# A Nanobody Against the Helices of a Sigma Factor

A single tryptophan stands among the helices of this target site, offering a broad aromatic face in a neighbourhood crowded with glutamates. What should a binder place around it? The target is a sigma-70 family RNA polymerase sigma factor from Cytobacillus oceanisediminis, a protein that helps RNA polymerase recognise promoters. The binder is a nanobody, numbered sequentially along its chain.

Target sequence: MESFEQVAAQYEPMIHQIIRSLSIYKNQEEYFQIALIRLWEAWNLFDHTQGKFLTFAYTIVKQKLIDELRKTRMQKNSTCHPE

Starting nanobody: QVQLQESGGGLVQPGGSLRLSCAASGRLDNIIGVSWFRQAPGKEREFVAVALRGGSRTFYADSVQGRFTVSRDDAKNTVYLQMNSLKPEDTAVYYCAITQRLSSTSFYIYWGQGTQVTVSS

This is the structural model for those sequences.
């Protein structure tokens, strides 16, 4: 079985692409760490008999980073954040 | 190389507290984040807490939010997990992990060996 470290190294370019696509220019390494944790969760949840882990991982990592961006923006506007 | 050694695990009654320590040796520059994970018997290793680069942001799994606190002591190269209001569901082997940026295109994750936490009535 591949270790998470091997999986994470394989998908680092995907994480950087997501960060760029969301125009995250500040605290990029913090968002990278958040993405790694979400990738770990995706790897453990994914039914590997279903095939395309890349598509699954891309979707949920990107959504996680979008959610974290909203929390940051909504904190400045005094609104509640989803988890 | 970075080597991690956890300590502070043990047996505790529900409602009790433990403080886990993760002592790091080796070169610790360019740390992206320091994390705690746990693995209960028969379950996958799950995320618990992370202290991000610079210590300015921390995140917790929903199951431990408000009860656990992650912190760093850079002078001692040590990361802590303060666990309060412990529940039987918190029983697991707890692992620390450090994510280090090596280059613009590479990183490492260093894992500790784990420390057992048992919460039983």
């Amino acid at each position: 079985m591949e270790s998470f470290e091997q999986v994470a190294a394989q998908y680092e370019p995907m994480i950087h692409q997501i960060i760029r696509s969301l125009s995250i220019y500040k605290n990029q390494e913090e968002y990278f760490q958040i993405a790694l944790i979400r990738l770990w969760e995706a790897w453990n949840l994914f039914d590997h008999t279903q095939g395309k882990f890349l598509t699954f991982a891309y979707t949920i990592v990107k959504q996680k980073l979008i959610d974290e961006l909203r929390k940051t923006r909504m904190q400045k506007n005094s609104t509640c954040h989803p988890e | 190389q970075v080597q991690l050694q956890e300590s502070g695990g043990g047996l505790v009654q529900p409602g009790g507290s433990l403080r886990l320590s993760c002592a790091a040796s080796g070169r610790l520059d360019n740390i992206i984040g320091v994390s705690w994970f746990r693995q209960a018997p028969g379950k996958e290793r799950e995320f618990v807490a992370v202290a991000l680069r610079g210590g300015s942001r921390t995140f917790y799994a929903d199951s431990v939010q408000g009860r656990f606190t992650v912190s760093r002591d850079d002078a001692k190269n040590t990361v802590y997990l303060q666990m309060n209001s412990l529940k039987p569901e918190d029983t697991a082997v707890y692992y620390c992990a450090i994510t280090q940026r090596l280059s613009s295109t590479s990183f490492y994750i260093y894992w500790g060996q784990g420390t057992q936490v048992t919460v039983s009535s």

Every structure and every ranking here comes from computation; no assay has tested any of it.

The tryptophan is the target's W40. In the starting model, the nanobody's framework residues F37, R45 and W111 pack on it. R57 in CDR2 pairs with the target's E30 and E68, R101 in CDR3 pairs with E12 and E29, and F107 in CDR3 packs among A8, A9, E12, F32 and L36.

Each variant is compared with the parent, the best design so far. A variant that ranks higher becomes the parent; otherwise the parent stays.

## S35A, L52W and S106Y

Problem: S35→A trims CDR1, L52→W enlarges a CDR2 side chain, and S106→Y puts an aromatic ring in CDR3. What happens to predicted binding?

Solution: Predicted affinity decreases sharply, and the model no longer places the nanobody reliably. In the parent, L52 packs on the target's E30, Q33 and I34, while S35 and S106 make only slight contacts. Tryptophan is probably too large for the space leucine fills, though the three mutations are not separated.

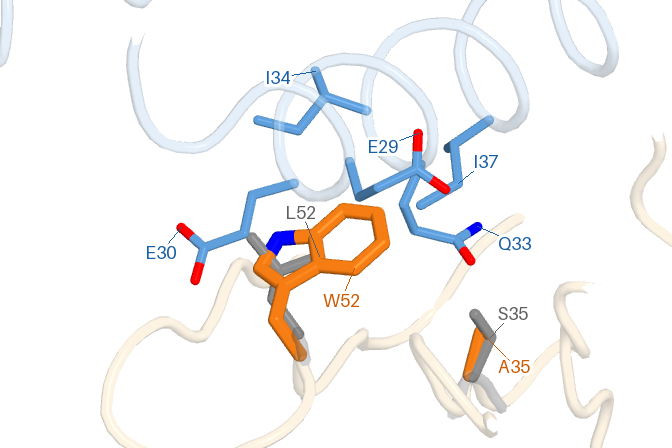
Close-up of L52W and S35A laid onto the earlier design's pose, old side chains gray, new ones orange, and the target's E29, E30, Q33, I34 and I37 blue. In every panel, a dashed line is a polar contact in that particular model; some don't hold up in repeat predictions, and the text doesn't count them.

## R53H, F59R and F107W

Problem: R53→H and F59→R alter CDR2, while F107→W swaps one CDR3 aromatic for a larger one. Does the exchange pay?

Solution: This variant ranks lower. F59 packs on the target's I34 and E68; R59 gains a salt bridge with E68 but sits near K71, and that like charge may cost something. W107 keeps most of F107's packing, loses A9 and adds a hydrogen bond to E12. H53 only grazes E30.

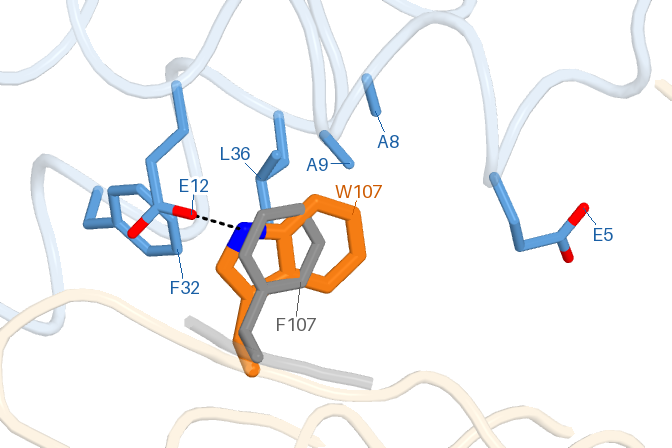
Close-up of F107W with the target's E5, A8, A9, E12, F32 and L36.

## T105I and F107R

Problem: Both mutations fall in CDR3. T105→I turns a polar side chain greasy, and F107→R trades an aromatic ring for a positive charge. Is this tolerated?

Solution: It is predicted to be strongly damaging, with no dependable placement of the binder. The parent's F107 packs on the target's A8, A9, E12, F32 and L36, whereas T105 merely brushes E12. Arginine could in principle pair with E12, but it probably makes a poor substitute for a ring among so many greasy neighbours.

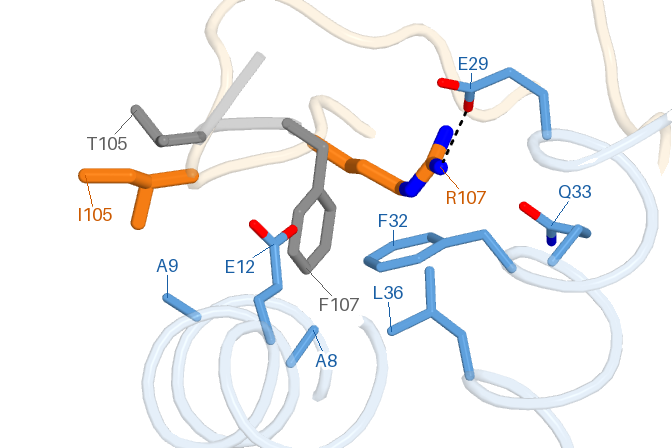
Close-up of F107R and T105I with the target's A8, A9, E12, E29, F32, Q33 and L36.

## I32T, T105N and F107T

Problem: I32→T in CDR1 and F107→T in CDR3 replace greasy side chains with a small polar one, and T105→N changes one polar residue for another. How does the variant rank?

Solution: Far lower than the parent, and its pose cannot be trusted. I32 had packed on the target's E29, F32 and Q33, and F107 on A8, A9, E12, F32 and L36. Threonine is too small to replace phenylalanine's packing, which may explain much of the fall, but I32T could contribute too.

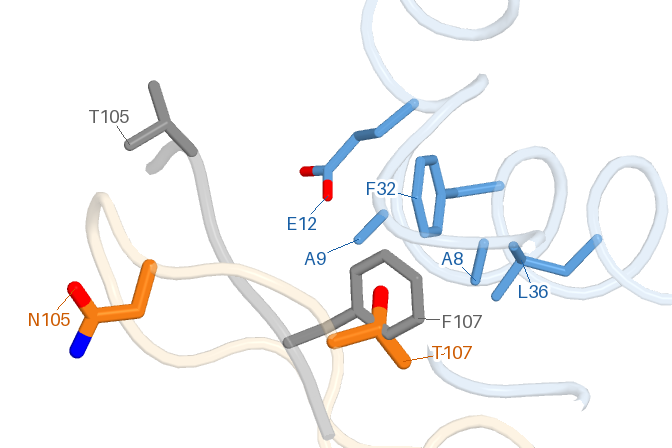
Close-up of F107T and T105N with the target's A8, A9, E12, F32 and L36.

## L52P and S56A

Problem: In CDR2, L52→P introduces a rigid ring and S56→A removes a hydroxyl. Can the loop accept both?

Solution: Computed binding goes down steeply, and the binder loses its well-defined seat. The parent's L52 packs on the target's E30, Q33 and I34; S56 has just a light touch on E30. Proline is shorter and stiffer than leucine, so it probably cannot fill the same space.

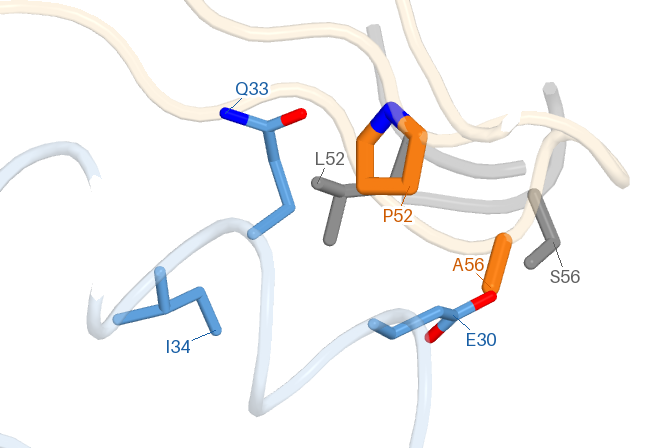
Close-up of L52P and S56A laid onto the earlier design's pose, with the target's E30, Q33 and I34.

## L52M and F107Y

Problem: Here the swaps look gentle. L52→M keeps a greasy CDR2 side chain of similar size, and F107→Y adds one hydroxyl in CDR3. Is gentle good enough?

Solution: No: the pair is predicted to be severely damaging, and the pose dissolves. L52 had packed on the target's E30, Q33 and I34, and F107 on A8, A9, E12, F32 and L36. Tyrosine's added polarity may sit badly among the greasy residues, but the pair leaves the blame unassigned.

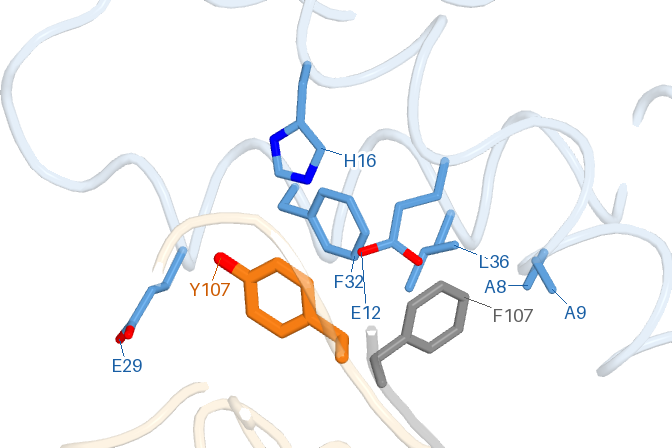
Close-up of F107Y with the target's A8, A9, E12, H16, E29, F32 and L36.

## S35N and V50F

Problem: S35→N enlarges a polar CDR1 residue, and V50→F enlarges a greasy CDR2 one. Is there room?

Solution: Apparently not, since predicted affinity drops heavily and no reliable placement survives. V50 packs on the target's Q33 and I37 in the parent, with S35 only lightly touching the same two. Both replacements are bulkier, so crowding is a reasonable inference.

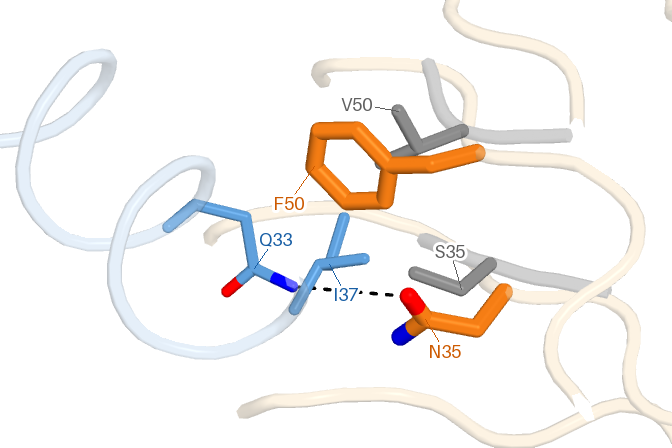
Close-up of V50F and S35N with the target's Q33 and I37.

## F59V and I109V

Problem: F59→V in CDR2 and I109→V in CDR3 both shorten greasy side chains. What does the trimming do?

Solution: Computed binding goes up, and V59 and V109 carry forward in the new parent. V59 keeps the packing on the target's I34 but gives up E68; V109 loses I109's packing on F4 and only skims E5. Elsewhere, the binder's R57 gains a hydrogen bond to Y31, which may help offset those losses. The two mutations' shares remain unknown.

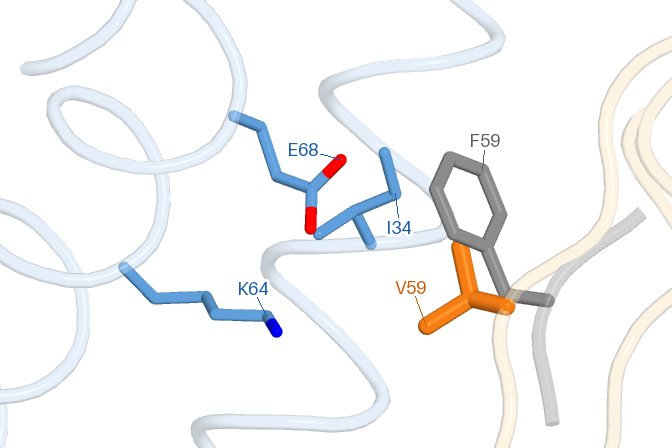
Close-up of F59V with the target's I34, K64 and E68.

## S104T and T105V

Problem: Two neighbours in CDR3 change slightly: S104→T adds a methyl group, and T105→V replaces a hydroxyl with one. Does so little matter?

Solution: It is expected to reduce affinity greatly, and the modelled interface falls apart. Yet the parent's S104 makes only marginal contact with the target's E12 and H16, and T105 with E12. Those contacts do not explain so large a loss.

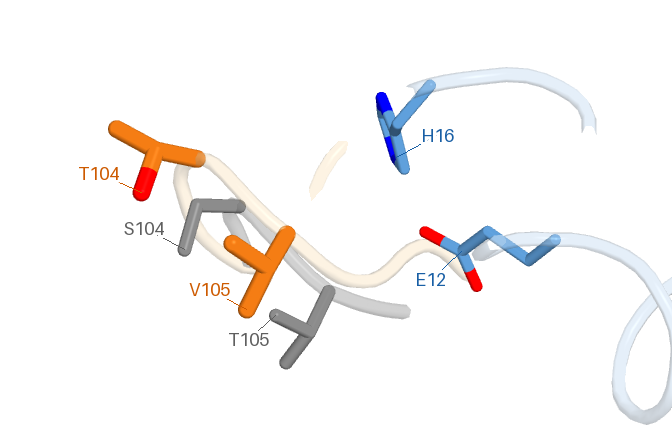
Close-up of S104T and T105V with the target's E12 and H16.

## G33N and L52M

Problem: G33→N gives CDR1 a polar side chain where there was none, and L52→M makes a conservative CDR2 swap. Are they advantageous together?

Solution: The pair ranks far lower, without a convincing pose. G33 had lightly touched the target's Q33, and L52 had packed on E30, Q33 and I34. Neither contact set shows why the pair fails.

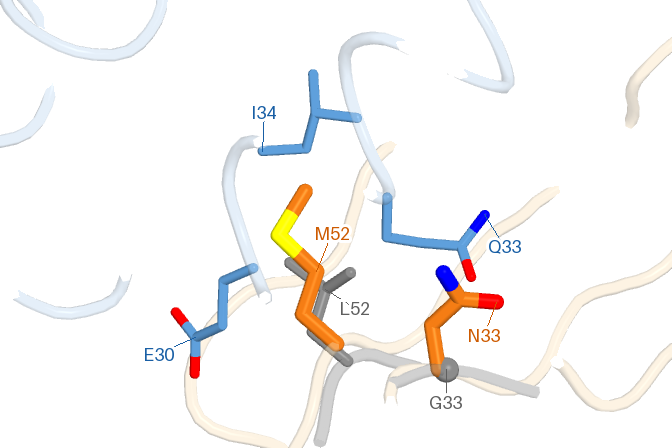
Close-up of L52M and G33N laid onto the earlier design's pose, with the target's E30, Q33 and I34.

## T99L and L102S

Problem: CDR3 exchanges character at two places: T99→L becomes greasy, L102→S becomes polar. Where does predicted affinity go?

Solution: Sharply down, with the binding position left uncertain. T99 hydrogen-bonds to the target's Q33 in the parent, while L102 has no steady target contact. Losing that bond is one possible cause, but the pairing with L102S leaves it open.

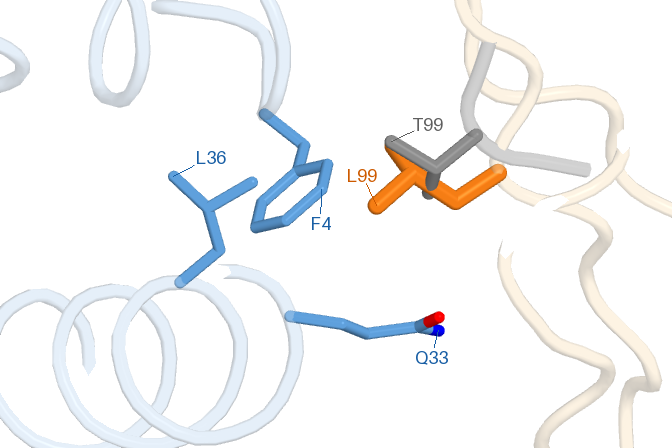
Close-up of T99L with the target's F4, Q33 and L36.

## G33N, L52M and T99L

Problem: Now G33→N in CDR1, L52→M in CDR2 and T99→L in CDR3 arrive together. How does the trio compare with the parent?

Solution: It ranks higher and becomes the parent, with all three mutations retained. N33 packs on and hydrogen-bonds to the target's Q33; M52 keeps L52's packing on E30, Q33 and I34. L99 packs on F4 and W40, while its backbone bonds to Q33. The binder's R53 also gains a salt bridge with E29, although I32 loses its packing. Since G33N and L52M failed without T99L, leucine's greasy contacts probably make the difference in this setting.

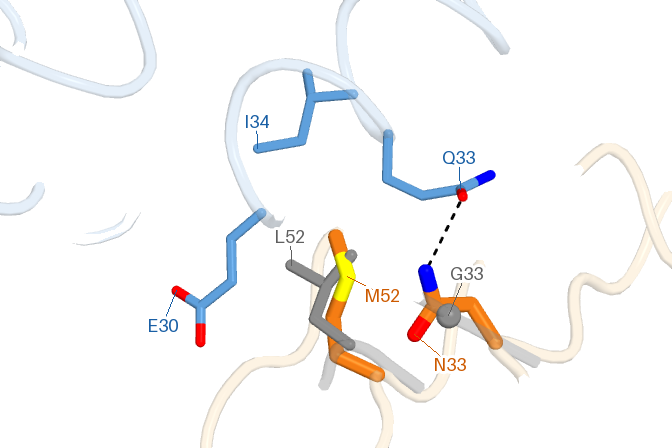
Close-up of L52M and G33N with the target's E30, Q33 and I34.

## V50L, M52W and V109F

Problem: V50→L and M52→W in CDR2, and V109→F in CDR3, all add greasy bulk. Does more surface mean more binding?

Solution: Not by prediction: affinity decreases severely, and the pose is lost. The parent's V50 packs on the target's I37, M52 on E30, Q33 and I34, and V109 on F4 and E5. Overcrowding is the likely reason, though which mutation causes it is unclear.

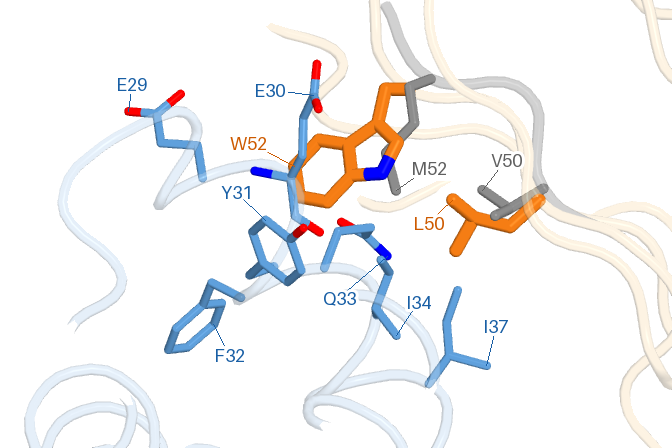
Close-up of M52W and V50L laid onto the earlier design's pose, with the target's E29, E30, Y31, F32, Q33, I34 and I37.

## I32V and V109D

Problem: I32→V slightly trims CDR1, and V109→D puts a negative charge in CDR3. Is the charge tolerated?

Solution: The variant is predicted to be advantageous and becomes the parent, carrying V32 and D109. Residue 32 has no steady target contact before or after. V109 had packed on the target's F4 and E5; D109 only grazes F4. Meanwhile, the binder's F107 gains F4 but leaves A9, E12 and F32, and F37 gains I37. These shifts accompany the improvement without clearly explaining it.

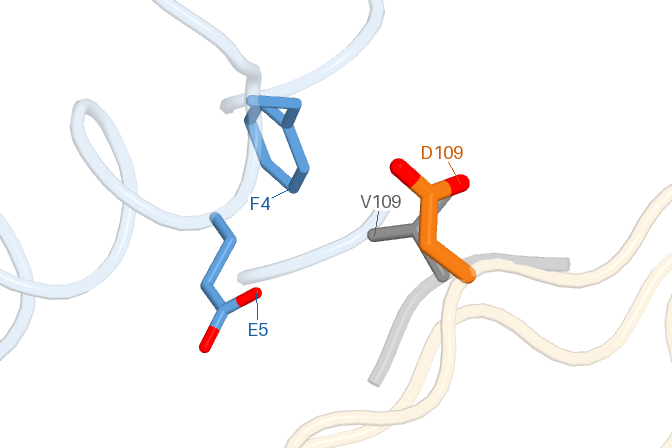
Close-up of V109D with the target's F4 and E5.

## L102S and T105N

Problem: L102→S and T105→N make CDR3 more polar. What follows?

Solution: Computed binding goes down. Neither position holds a steady target contact before or after, so any effect is probably indirect. The binder's F107 regains the target's A9, E12 and F32 but releases F4 and E5, and F37 loses I37.

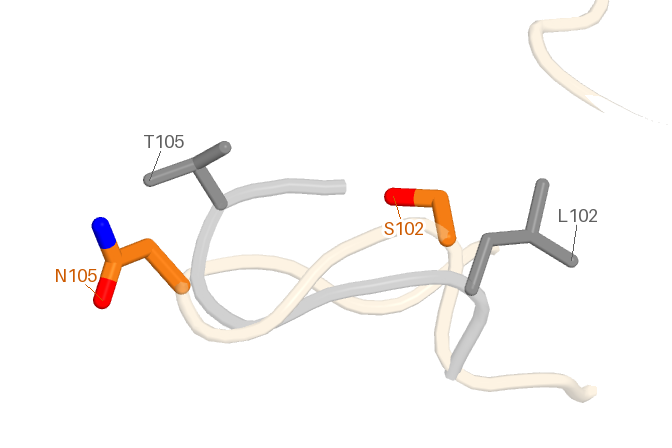
Close-up of L102S and T105N, with no target residue close enough to be drawn.

## M52Q, Q100Y and R101W

Problem: M52→Q makes CDR2 more polar, while Q100→Y and R101→W bring aromatic rings into CDR3. Can rings replace a charge?

Solution: The variant ranks far lower, and no trustworthy pose remains. R101 had packed on and formed a salt bridge with the target's E12; tryptophan has no charge to offer in return, a likely cost. M52's packing on E30, Q33 and I34 is also at stake, while Q100 barely reached Q33 and L36.

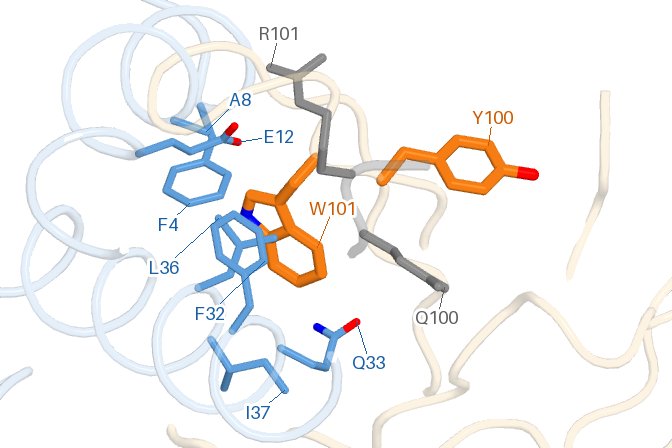
Close-up of R101W and Q100Y laid onto the earlier design's pose, with the target's F4, A8, E12, F32, Q33, L36 and I37.

## D29F, T105N and D109V

Problem: D29→F changes CDR1, T105→N changes CDR3, and D109→V restores an earlier valine. Which way does the ranking move?

Solution: Hardly at all; the variant is predicted to be tolerated, and the parent stays. F29, like D29, finds no steady target contact. N105 gains a backbone hydrogen bond to the target's E12, and V109 packs on E5. The binder's F107 regains A9 and E12 but loses F4, so gains and losses may roughly cancel.

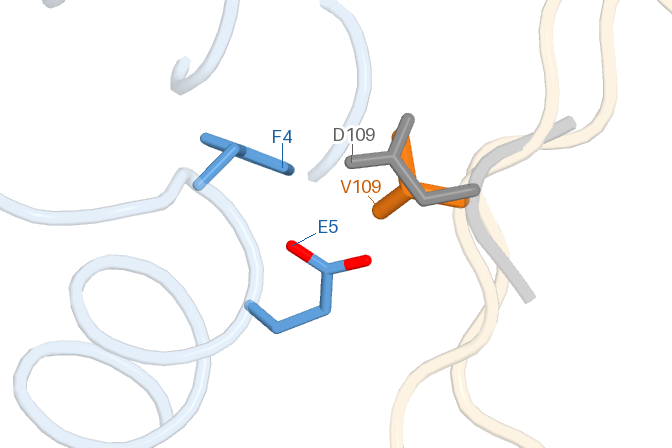
Close-up of D109V with the target's F4 and E5.

## S35G and R57E

Problem: S35→G strips a CDR1 side chain, and R57→E reverses a charge in CDR2. What does the reversal do?

Solution: It is predicted to be highly damaging alongside S35G, and the modelled complex loses its definition. R57 forms salt bridges with the target's E30 and E68 and hydrogen-bonds to Y31, while S35 barely meets I37. Glutamate would face those acids with like charge, probably repelling them.

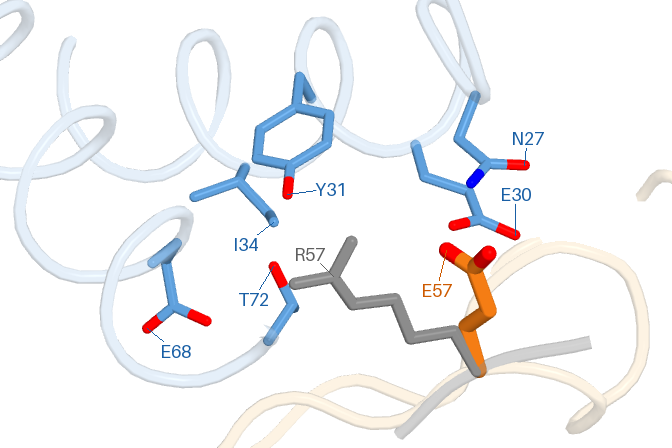
Close-up of R57E laid onto the earlier design's pose, with the target's N27, E30, Y31, I34, E68 and T72.

## The best design and what this target wants

The overall best is the parent that carries I32V, G33N, L52M, F59V, T99L and I109D. It ranks far higher than the starting design, with a confident predicted interface.

Final nanobody: QVQLQESGGGLVQPGGSLRLSCAASGRLDNIVNVSWFRQAPGKEREFVAVAMRGGSRTVYADSVQGRFTVSRDDAKNTVYLQMNSLKPEDTAVYYCAILQRLSSTSFYDYWGQGTQVTVSS

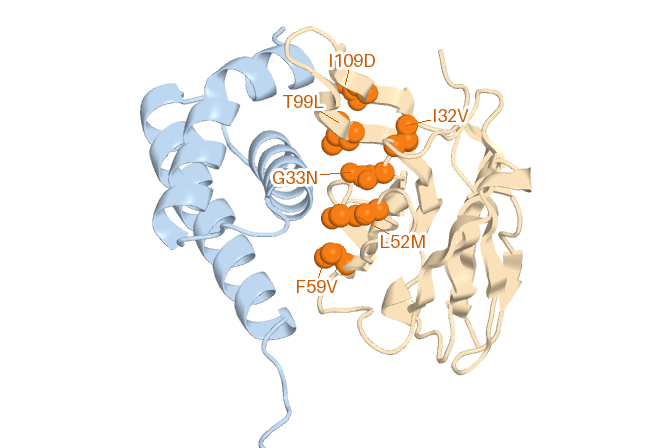
The whole final complex, target pale blue and binder pale orange, with the side chains that differ from the start as orange spheres.

The predictions favor positive charge facing the target's glutamates: R57 toward E30 and E68, R53 toward E29, and R101 toward E12. Reversing R57 or neutralising R101 accompanies steep losses, though always with other mutations.

Position 52 favors a flexible, greasy, medium-sized side chain against E30, Q33 and I34. Leucine and methionine both serve there; variants with tryptophan, proline or glutamine all fall. Position 107 favors phenylalanine: every variant replacing it ranks lower, though never in isolation. Valine suits position 50, where both larger replacements coincide with failure, and valine at 59 keeps I34 covered.

At position 99, leucine reaches F4 and W40, and it rescues the N33 and M52 pair; beside L102S it fails. Around W40, the framework's F37, R45 and W111 supply the packing. Position 109 is more permissive, accepting valine or aspartate, while the variant with phenylalanine there fails.

What should a designer avoid? Chiefly extra bulk in CDR2, negative charge opposite the glutamates, and the assumption that residues with little contact are free to change: S104T with T105V is predicted to be costly for reasons the contacts do not reveal.